# Changing an antibody interface against HesB

The target was the Fe-S cluster assembly protein HesB from Actinomycetes: MLQLTENATTIVRSISEQSQGAGLRLASNAEPDGALSAALVPTAEAEDQVIEQEGARVFLDQGAAAELDDKILDAGMDASGNVQFGISQQG

The starting antibody Fv, numbered sequentially along each chain: VH: EVQLVQSGAEVKKPGESLKISCKGSGYGSNAYKIGWVRQMPGKGLEWMGDIALIYSKTYYSEKFKVQVTISADKSISTAYLQWSSLKASDTAMYYCARTNQITNTGYEYWGQGTLVTVSS VL: DIVMTQTPLSLSVTPGQPASISCRSSQSLVDSNGKTKLHWYLQKPGQSPQLLIYEASNRYEGVPDRFSGSGSGTDFTLKISRVEAEDVGVYYCMQMLQLPHTFGQGTKVEIK

Predicted complex (target, then binder):
């Protein structure tokens, strides 16, 4: 199961806190290279894995759930105020 | 549906203060930046700055940093652009625009613009 | 500051003919994730700007497929395969790679 750092939890909670059911959706619908996509959504899709950690909601489609099962999601803000996510291995 | 609605046109004299607003739906997620863009009469677009709502952090073009203040009130989904002392050279159209802090794929939504006229 | 240079600054096109607008940046617009932070906007007469193309080549939702973007690094092109009357206005490229974000000078497209 994907785990979130404290930084990622804080950022994703800010997405979730203004609407019941809202969260960050990660999907493996990427074109040729299989990259993950990220979107703010008002609710999970029916077959998404739902990860809830301290008020932060992350939704994973089937491909993302498989790819991220042993990973840690981290997040921060860059110099321009954009959110940057990082993926690492669970210990 | 995302809409950005700006406050109405302003006619002011040099030295007066002014605060214009940009109200939007969808500020509730707080994962957006609201940018301000100036267009002087007959001229192109100039980026003035952004406010990134997750931590309410502001970013300014150096050209505008001491000229204006950018702020937001998340409780009413409203961003602001403010002058403490207007000059005639501030006469322009001012647009607000929104980009997603997470996907950051450009300014997807724009307000209708606020015309500011500063003259004696 | 990243300087954005558009050519031409004005373009007069016969309806139904193609149009092409060039945008050059003073440095690469590719970010650390491999994304090209170059966006194209159209400002129709009397209207707010609207997003056409994001990250150099992706059409925004609702944008007709006669619009396409290409290029990488520092050289970018917006193409309109067949210009229609509603395509008139000023086209801007914009970089959002680094602060300050900067626009090109704009390219005015007219029907002749």
């Amino acid at each position: 199961m994907l785990q979130l750092t404290e930084n990622a939890t804080t950022i994703v909670r800010s997405i979730s806190e203004q609407s019941q059911g809202a969260g960050l959706r990660l999907a493996s619908n990427a074109e040729p290279d299989g990259a993950l996509s990220a979107a703010l959504v008002p609710t999970a899709e029916a077959e998404d894995q739902v990860i809830e950690q301290e008020g932060a909601r992350v939704f994973l489609d089937q491909g993302a759930a498989a790819e991220l099962d042993d990973k840690i999601l981290d997040a921060g803000m860059d110099a321009s105020g954009n959110v940057q996510f990082g993926i690492s291995q669970q210990g | 549906e995302v809409q950005l609605v700006q406050s109405g046109a302003e006619v002011k004299k040099p030295g007066e203060s002014l605060k214009i607003s940009c109200k939007g739906s969808g500020y509730g997620s707080n994962a957006y930046k609201i940018g301000w863009v100036r267009q002087m009469p007959g001229k192109g677009l100039e980026w003035m700055g952004d406010i990134a709502l997750i931590y309410s952090k502001t970013y300014y073009s150096e050209k505008f940093k001491v000229q204006v203040t950018i702020s937001a009130d998340k409780s009413i989904s409203t961003a602001y652009l403010q002058w403490s002392s207007l000059k005639a050279s501030d006469t322009a159209m001012y647009y607000c625009a929104r980009t997603n802090q997470i996907t950051n794929t450009g300014y997807e939504y724009w307000g209708q613009g606020t015309l500011v006229t500063v003259s004696s | 500051d990243i300087v954005m240079t558009q050519t031409p600054l004005s373009l007069s096109v016969t309806p139904g003919q193609p149009a092409s607008i060039s945008c050059r940046s003073s440095q690469s617009l590719v970010d650390s994730n491999g994304k090209t932070k170059l966006h194209w906007y159209l400002q129709k007469p009397g209207q707010s700007p609207q997003l056409l193309i994001y990250e150099a080549s992706n059409r925004y939702e609702g944008v007709p497929d006669r619009f396409s973007g290409s290029g990488s690094g520092t050289d970018f092109t917006l193409k309109i395969s067949r210009v229609e009357a509603e395509d008139v206005g000023v086209y801007y490229c914009m970089q959002m790679l680094q602060l300050p974000h900067t626009f090109g000078q704009g390219t005015k497209v007219e029907i002749k």

All structures and outcomes here were computed rather than measured, with each effect judged by comparing predicted interfaces.

## Trial 1: VH I102→K

VH I102→K greatly reduced predicted binding. In the starting design, this CDR-H3 isoleucine sat against target I15, L24, L40, V83 and F85, a hydrophobic patch formed by a helix and neighbouring strands. With lysine, the antibody could not be placed reliably. Burying a charge among nonpolar side chains is costly, which probably explained the loss. The starting sequence remained the working design.

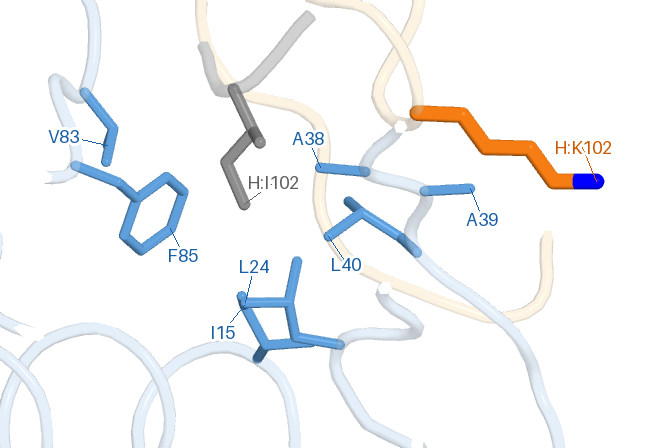
VH I102→K overlaid on the earlier pose, with the old side chain gray, the new one orange and target residues, including I15, L40 and F85, blue. Here and below, any dashes link polar atoms that lie close in one sampled model; the text follows the consensus of the predictions, so the two can differ.

## Trial 2: VH I102→L

Predicted binding was essentially unchanged by VH I102→L. Leucine kept the contacts with target I15, L40, V83 and F85, missing only L24. It has the size and hydrophobicity of isoleucine but branches farther from the backbone, so the patch appeared to tolerate a modest difference in shape. The working design kept isoleucine.

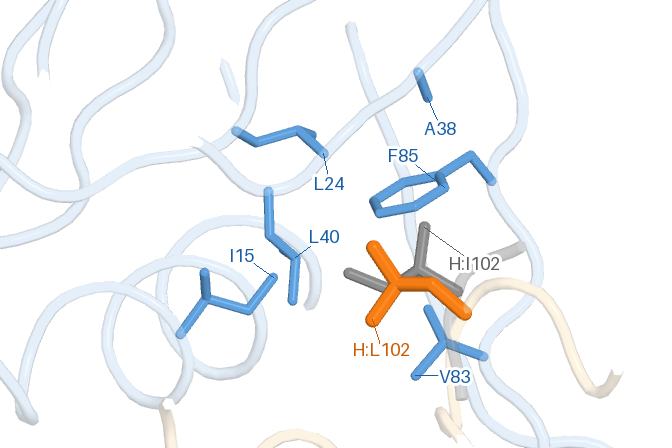
VH I102→L among target I15, L24, L40, V83 and F85.

## Trial 3: VH I102→Y

With VH I102→Y, the design ranked far lower. Isoleucine's fit against the hydrophobic patch gave way to a complex too uncertain to interpret. Tyrosine brings a broad, rigid ring and a hydroxyl that needs a partner when buried, and either could have been hard to accommodate. The change was dropped.

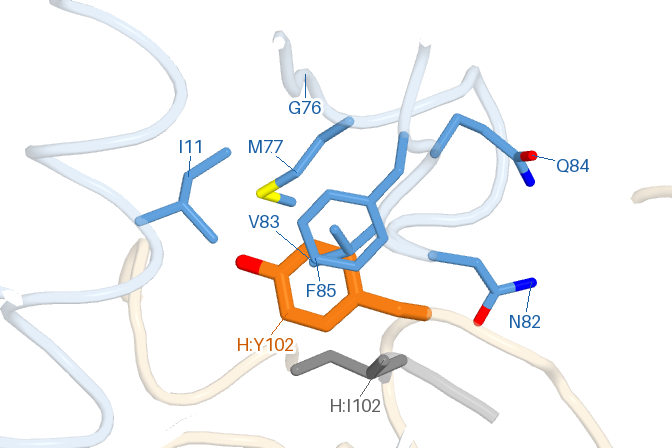
VH I102→Y overlaid on the earlier pose, near target I11, M77, V83 and F85.

## Trial 4: VH S29→L + Y55→K + I102→W

VH S29→L + Y55→K + I102→W made predicted binding much weaker and was discarded. Beforehand, VH S29 in CDR-H1 had grazed target S14, I15 and Q18, VH Y55 in CDR-H2 had rested against target T10 and M77, and VH I102 had occupied the hydrophobic patch. No dependable arrangement emerged afterwards. Given the tyrosine result, tryptophan's bulk was a natural suspect, but the three changes could not be separated.

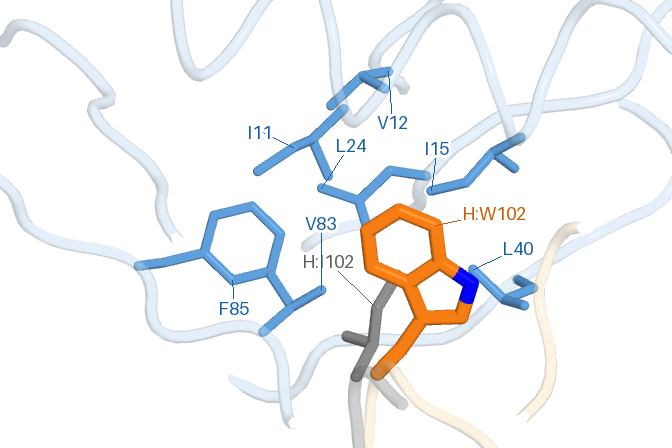
VH I102→W overlaid on the earlier pose, among target I11, I15, L24, L40 and F85.

## Trial 5: VH N100→D

VH N100→D improved predicted binding and entered the working design. The asparagine, in CDR-H3, had leaned on target L40, whereas aspartate only brushed it. These side chains have nearly the same shape, but aspartate is negatively charged. An effect on electrostatics or loop conformation was possible, although the contacts themselves did not explain the gain.

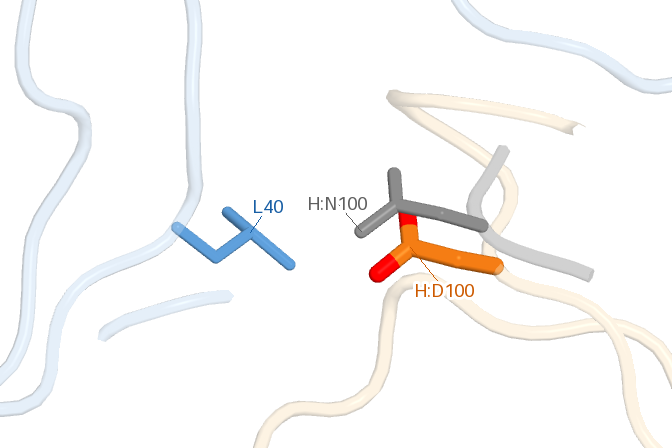
VH N100→D beside target L40.

## Trial 6: VH S29→Y + N30→S + Y55→T

The combination VH S29→Y + N30→S + Y55→T ranked lower than the working design and was not kept. Where serine had only skimmed the target, VH Y29 reached target A22, L40, V41 and P42.

The other positions gave up contacts. VH S30 still hydrogen-bonded to target Q18, but lacked asparagine's packing there and its bond to target E17. VH T55 retained target M77 but not T10, and neighbouring VH I54 lost touch with target M77. The losses around the smaller side chains may have outweighed the tyrosine's added reach.

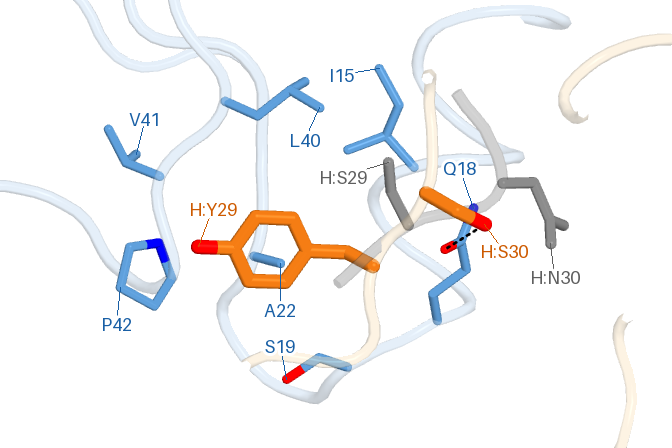
VH S29→Y + N30→S with target Q18, A22, L40, V41 and P42.

## Trial 7: VL L99→Q

Predicted binding was weaker after VL L99→Q, so leucine stayed. This CDR-L3 residue had lain against S80 in a target loop. Glutamine preserved that contact and added a hydrogen bond to the same residue's backbone. Elsewhere, however, VH N30 lost its bond to target Q18, and VH Y55 lost contact with target T10. A new hydrogen bond need not be a net gain, since polar groups must shed water to form it, and here the wider fit also seemed to shift.

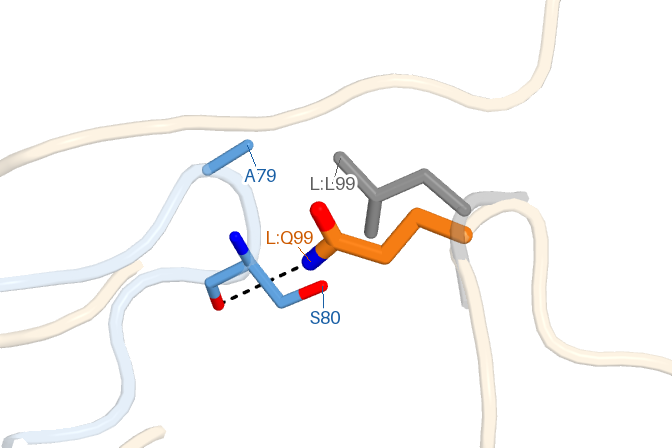
VL L99→Q beside target A79 and S80.

## Trial 8: VL L99→H

VL L99→H sharply reduced predicted binding and was rejected. Leucine had met target S80, but the histidine variant had no trustworthy placement from which to read contacts. A rigid, polar ring may have suited the space beside this loop less well than a compact aliphatic side chain.

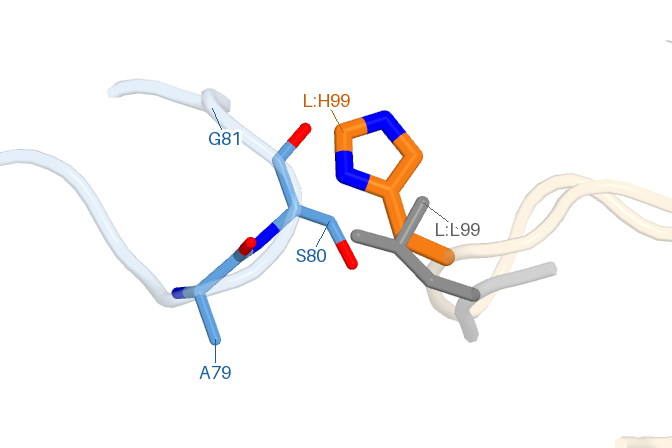
VL L99→H with target A79, S80 and G81.

## Trial 9: VH S29→Y + K57→E

Together, VH S29→Y + K57→E gave stronger predicted binding, and both were carried forward. Tyrosine replaced serine's glancing contacts with packing against target S19 and L40. Next door, VH N30 now bonded to target Q18 through a backbone hydrogen bond, while VH K33 lost its packing against target G81.

VH position 57, in CDR-H2, had no persistent target contact as either lysine or glutamate. The tyrosine offered the more visible explanation, but charge reversals can act at a distance, so neither change could take sole credit.

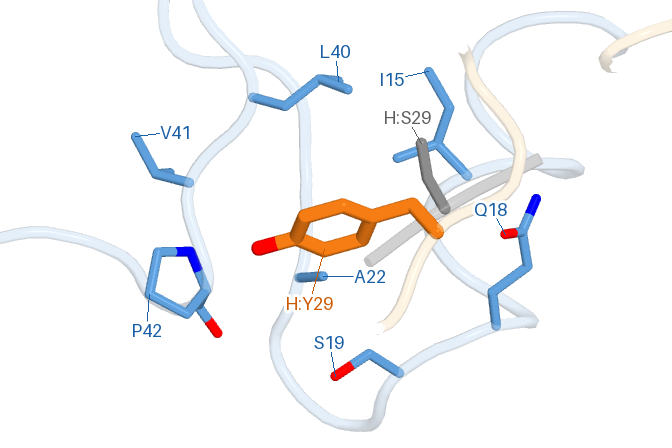
VH S29→Y near target Q18, S19, A22 and L40.

## Trial 10: VH Y29→F + Y55→L

The variant carrying VH Y29→F + Y55→L ranked lower and was set aside. Phenylalanine lacks only tyrosine's hydroxyl, yet VH F29 left target S19 and L40 without finding another stable contact. VH L55 reached only target M77, where tyrosine had also covered T10 and I11.

VH I54 picked up target I11, but VH I102 lost target F85 and VL N33 lost its hydrogen bond to target Q84. Either tyrosine, or both, may have helped seat the antibody.

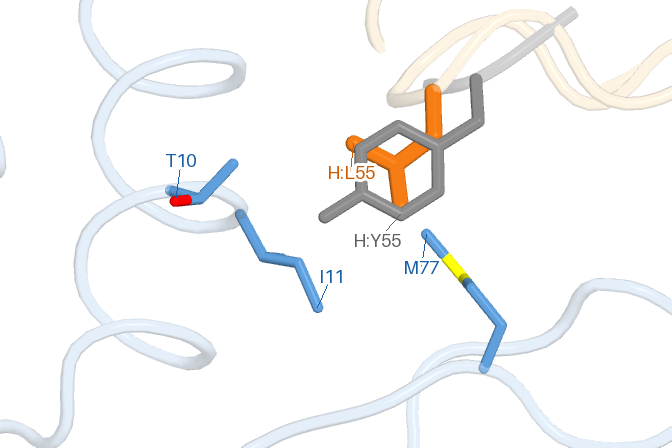
VH Y55→L with target T10, I11 and M77.

## Trial 11: VH Y29→R

On its own, VH Y29→R reduced predicted binding. Arginine lay against target Q18 instead of S19 and L40, and the backbone hydrogen bond between VH N30 and target Q18 disappeared. VH A31 lost target I15, VH I102 traded target A38 for I15, and VH I54 gained target I11. The comparison suggested that tyrosine's ring suited this partly nonpolar surface better than a flexible, charged chain. Tyrosine was retained.

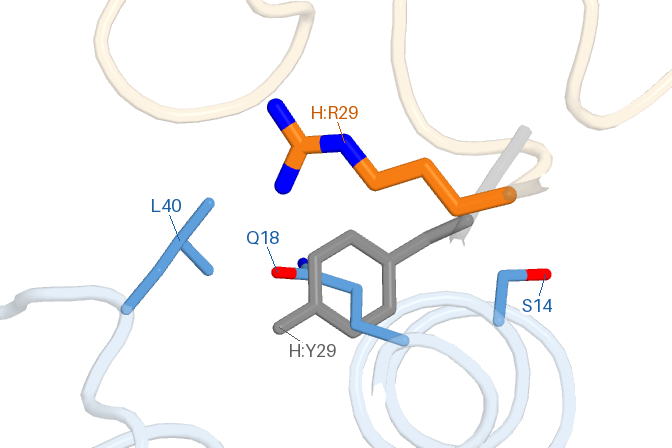
VH Y29→R near target S14, Q18 and L40, with the old binder overlaid on the new pose.

## Trial 12: VH Y29→V + VL L99→Y

Predicted binding was far weaker with VH Y29→V + VL L99→Y, and neither was adopted. Valine touched target A22, V41 and P42 in place of S19 and L40. VL Y99 extended leucine's contact with target S80 to G81, and VL H101 also met target S80.

Meanwhile, VH K33 lost its hydrogen bond to target N82, and VH N30 and A31 lost their packing against target Q18 and I15, respectively. A larger residue beside the target loop may have displaced VH, although valine could also have contributed.

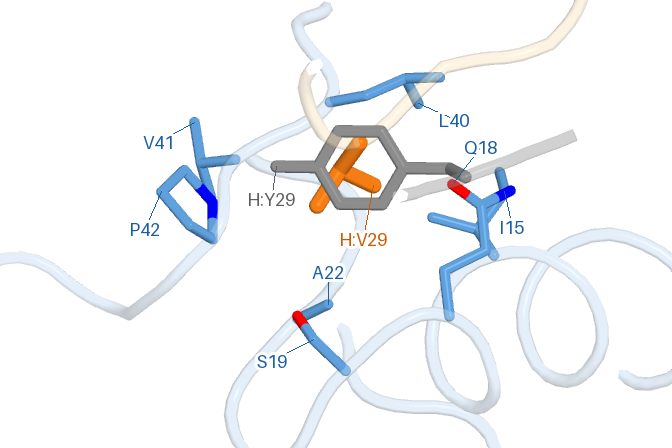
VH Y29→V with target S19, A22, L40, V41 and P42.

## Trial 13: VH K33→N

VH K33→N ranked far lower than the working design. The CDR-H1 lysine had hydrogen-bonded to target N82 and to the backbone of target S80, whereas the asparagine variant could not be positioned with confidence. Asparagine can also donate hydrogen bonds, but it is shorter and uncharged, and probably could not bridge the same gap. Lysine stayed.

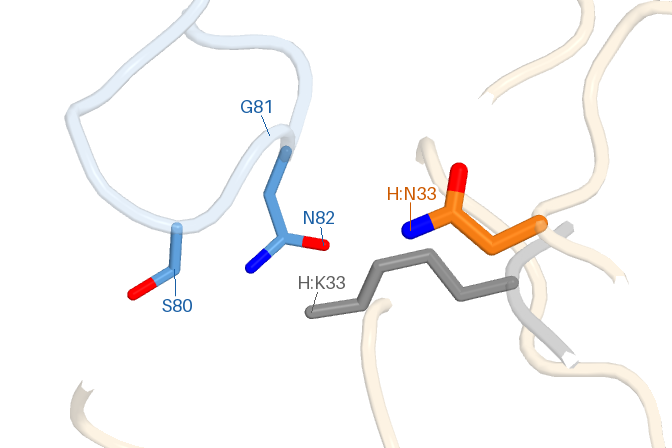
VH K33→N beside target S80, G81 and N82.

## Trial 14: VH Y29→F + VH Y55→L + VL N33→Y

Combining VH Y29→F + VH Y55→L + VL N33→Y greatly reduced predicted binding, leaving the working design as it was. VH F29 gave up target S19 and L40 for a faint touch on Q18, and VH L55 kept target I11 and M77 but lost T10. VH A31 moved from target I15 to L40, and VH I54 gained a backbone hydrogen bond with target S14.

In CDR-L1, VL Y33 hydrogen-bonded to target Q84 as asparagine had, and also rested against it. Since the VH pair alone had cost less in trial 10, this tyrosine seemed to add a penalty in their company, one its contacts did not explain.

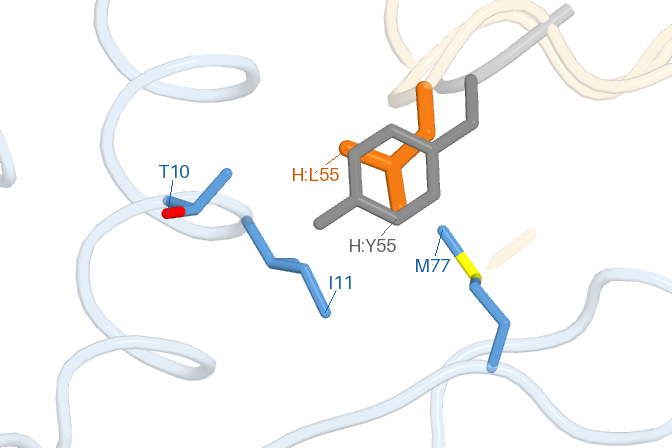
VH Y55→L near target T10, I11 and M77.

## Trial 15: VH N30→D

VH N30→D left predicted binding about the same. Aspartate stayed against target Q18 but lacked the backbone hydrogen bond, while VH Y59 gained a contact with target A79. Those differences may have cancelled, or simply mattered little. Asparagine remained in the working design.

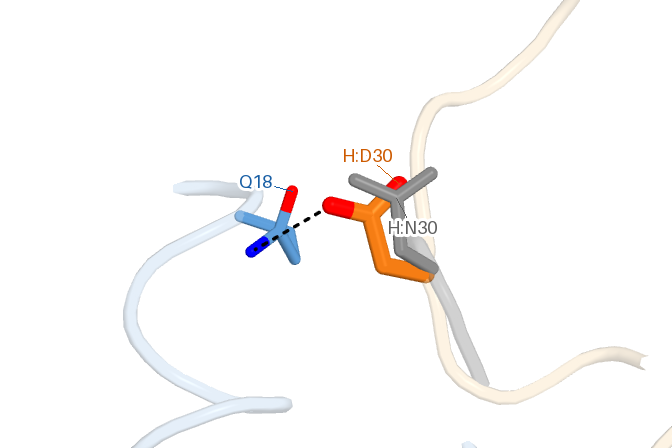
VH N30→D beside target Q18.

## Trial 16: VH G28→L + T105→Y + E108→D

Predicted binding improved with VH G28→L + T105→Y + E108→D, and all three were kept. The CDR-H1 glycine had scarcely reached target Q18 and S19, whereas leucine settled against the nonpolar target residues A22, V41 and P42. VH positions 105 and 108, in CDR-H3, made no lasting target contact before or after.

Elsewhere, VH A31 switched from target I15 to L40, VH Y59 gained target A79, VH I102 gained target A39, and VH Q101 lost its bond to the backbone of target G81. Extra hydrophobic burial by leucine was a plausible cause of the gain, but indirect effects from CDR-H3 could not be excluded.

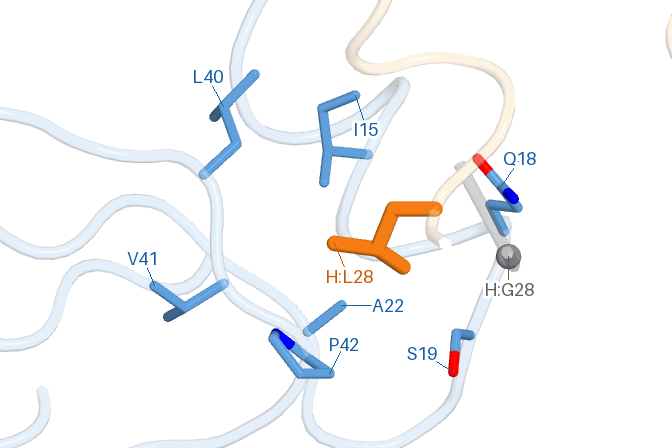
VH G28→L with target Q18, S19, A22, V41 and P42.

## The final design

The design from trial 16 was the best overall and ranked far higher than the start, with a confidently predicted interface. It carried VH G28→L + S29→Y + K57→E + N100→D + T105→Y + E108→D, and VL was unaltered.

Its sequence: VH: EVQLVQSGAEVKKPGESLKISCKGSGYLYNAYKIGWVRQMPGKGLEWMGDIALIYSETYYSEKFKVQVTISADKSISTAYLQWSSLKASDTAMYYCARTDQITNYGYDYWGQGTLVTVSS VL: DIVMTQTPLSLSVTPGQPASISCRSSQSLVDSNGKTKLHWYLQKPGQSPQLLIYEASNRYEGVPDRFSGSGSGTDFTLKISRVEAEDVGVYYCMQMLQLPHTFGQGTKVEIK

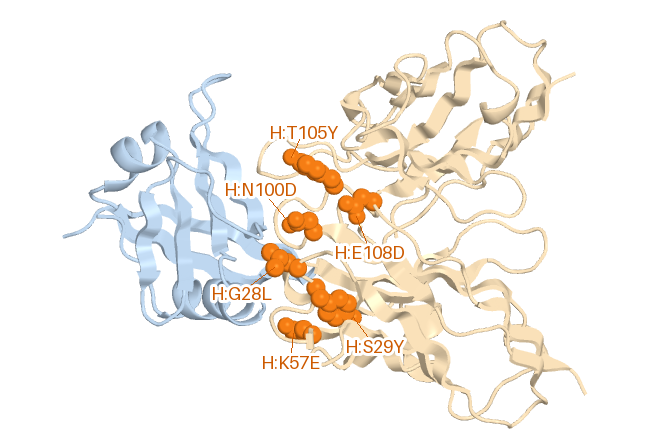
The whole final complex, with the target pale blue, the binder pale orange and side chains that differ from the start as orange spheres.

## What HesB wanted from a binder

The predictions favored a medium-sized aliphatic residue, isoleucine or leucine, at VH 102 against target L40, V83 and F85, next to a backbone hydrogen bond between VH Q101 and target V83. Around target S80 to N82, they favored lysine's long hydrogen-bonding reach at VH 33 and leucine at VL 99.

Less directly, combined changes supported tyrosine at VH 55, over target T10, I11 and M77, and leucine at VH 28, over target A22, V41 and P42. Tyrosine was preferred to arginine at VH 29, although it was not among the final design's main contacts. Aspartate outranked asparagine at VH 100, while VH 30 accepted either.

The predictions argued against lysine or large rings at VH 102, shortening VH K33 to asparagine, and polar or aromatic replacements at VL 99. Several lower-ranked variants gained contacts locally while losing others, so a new contact was informative only alongside the rest of the modelled interface.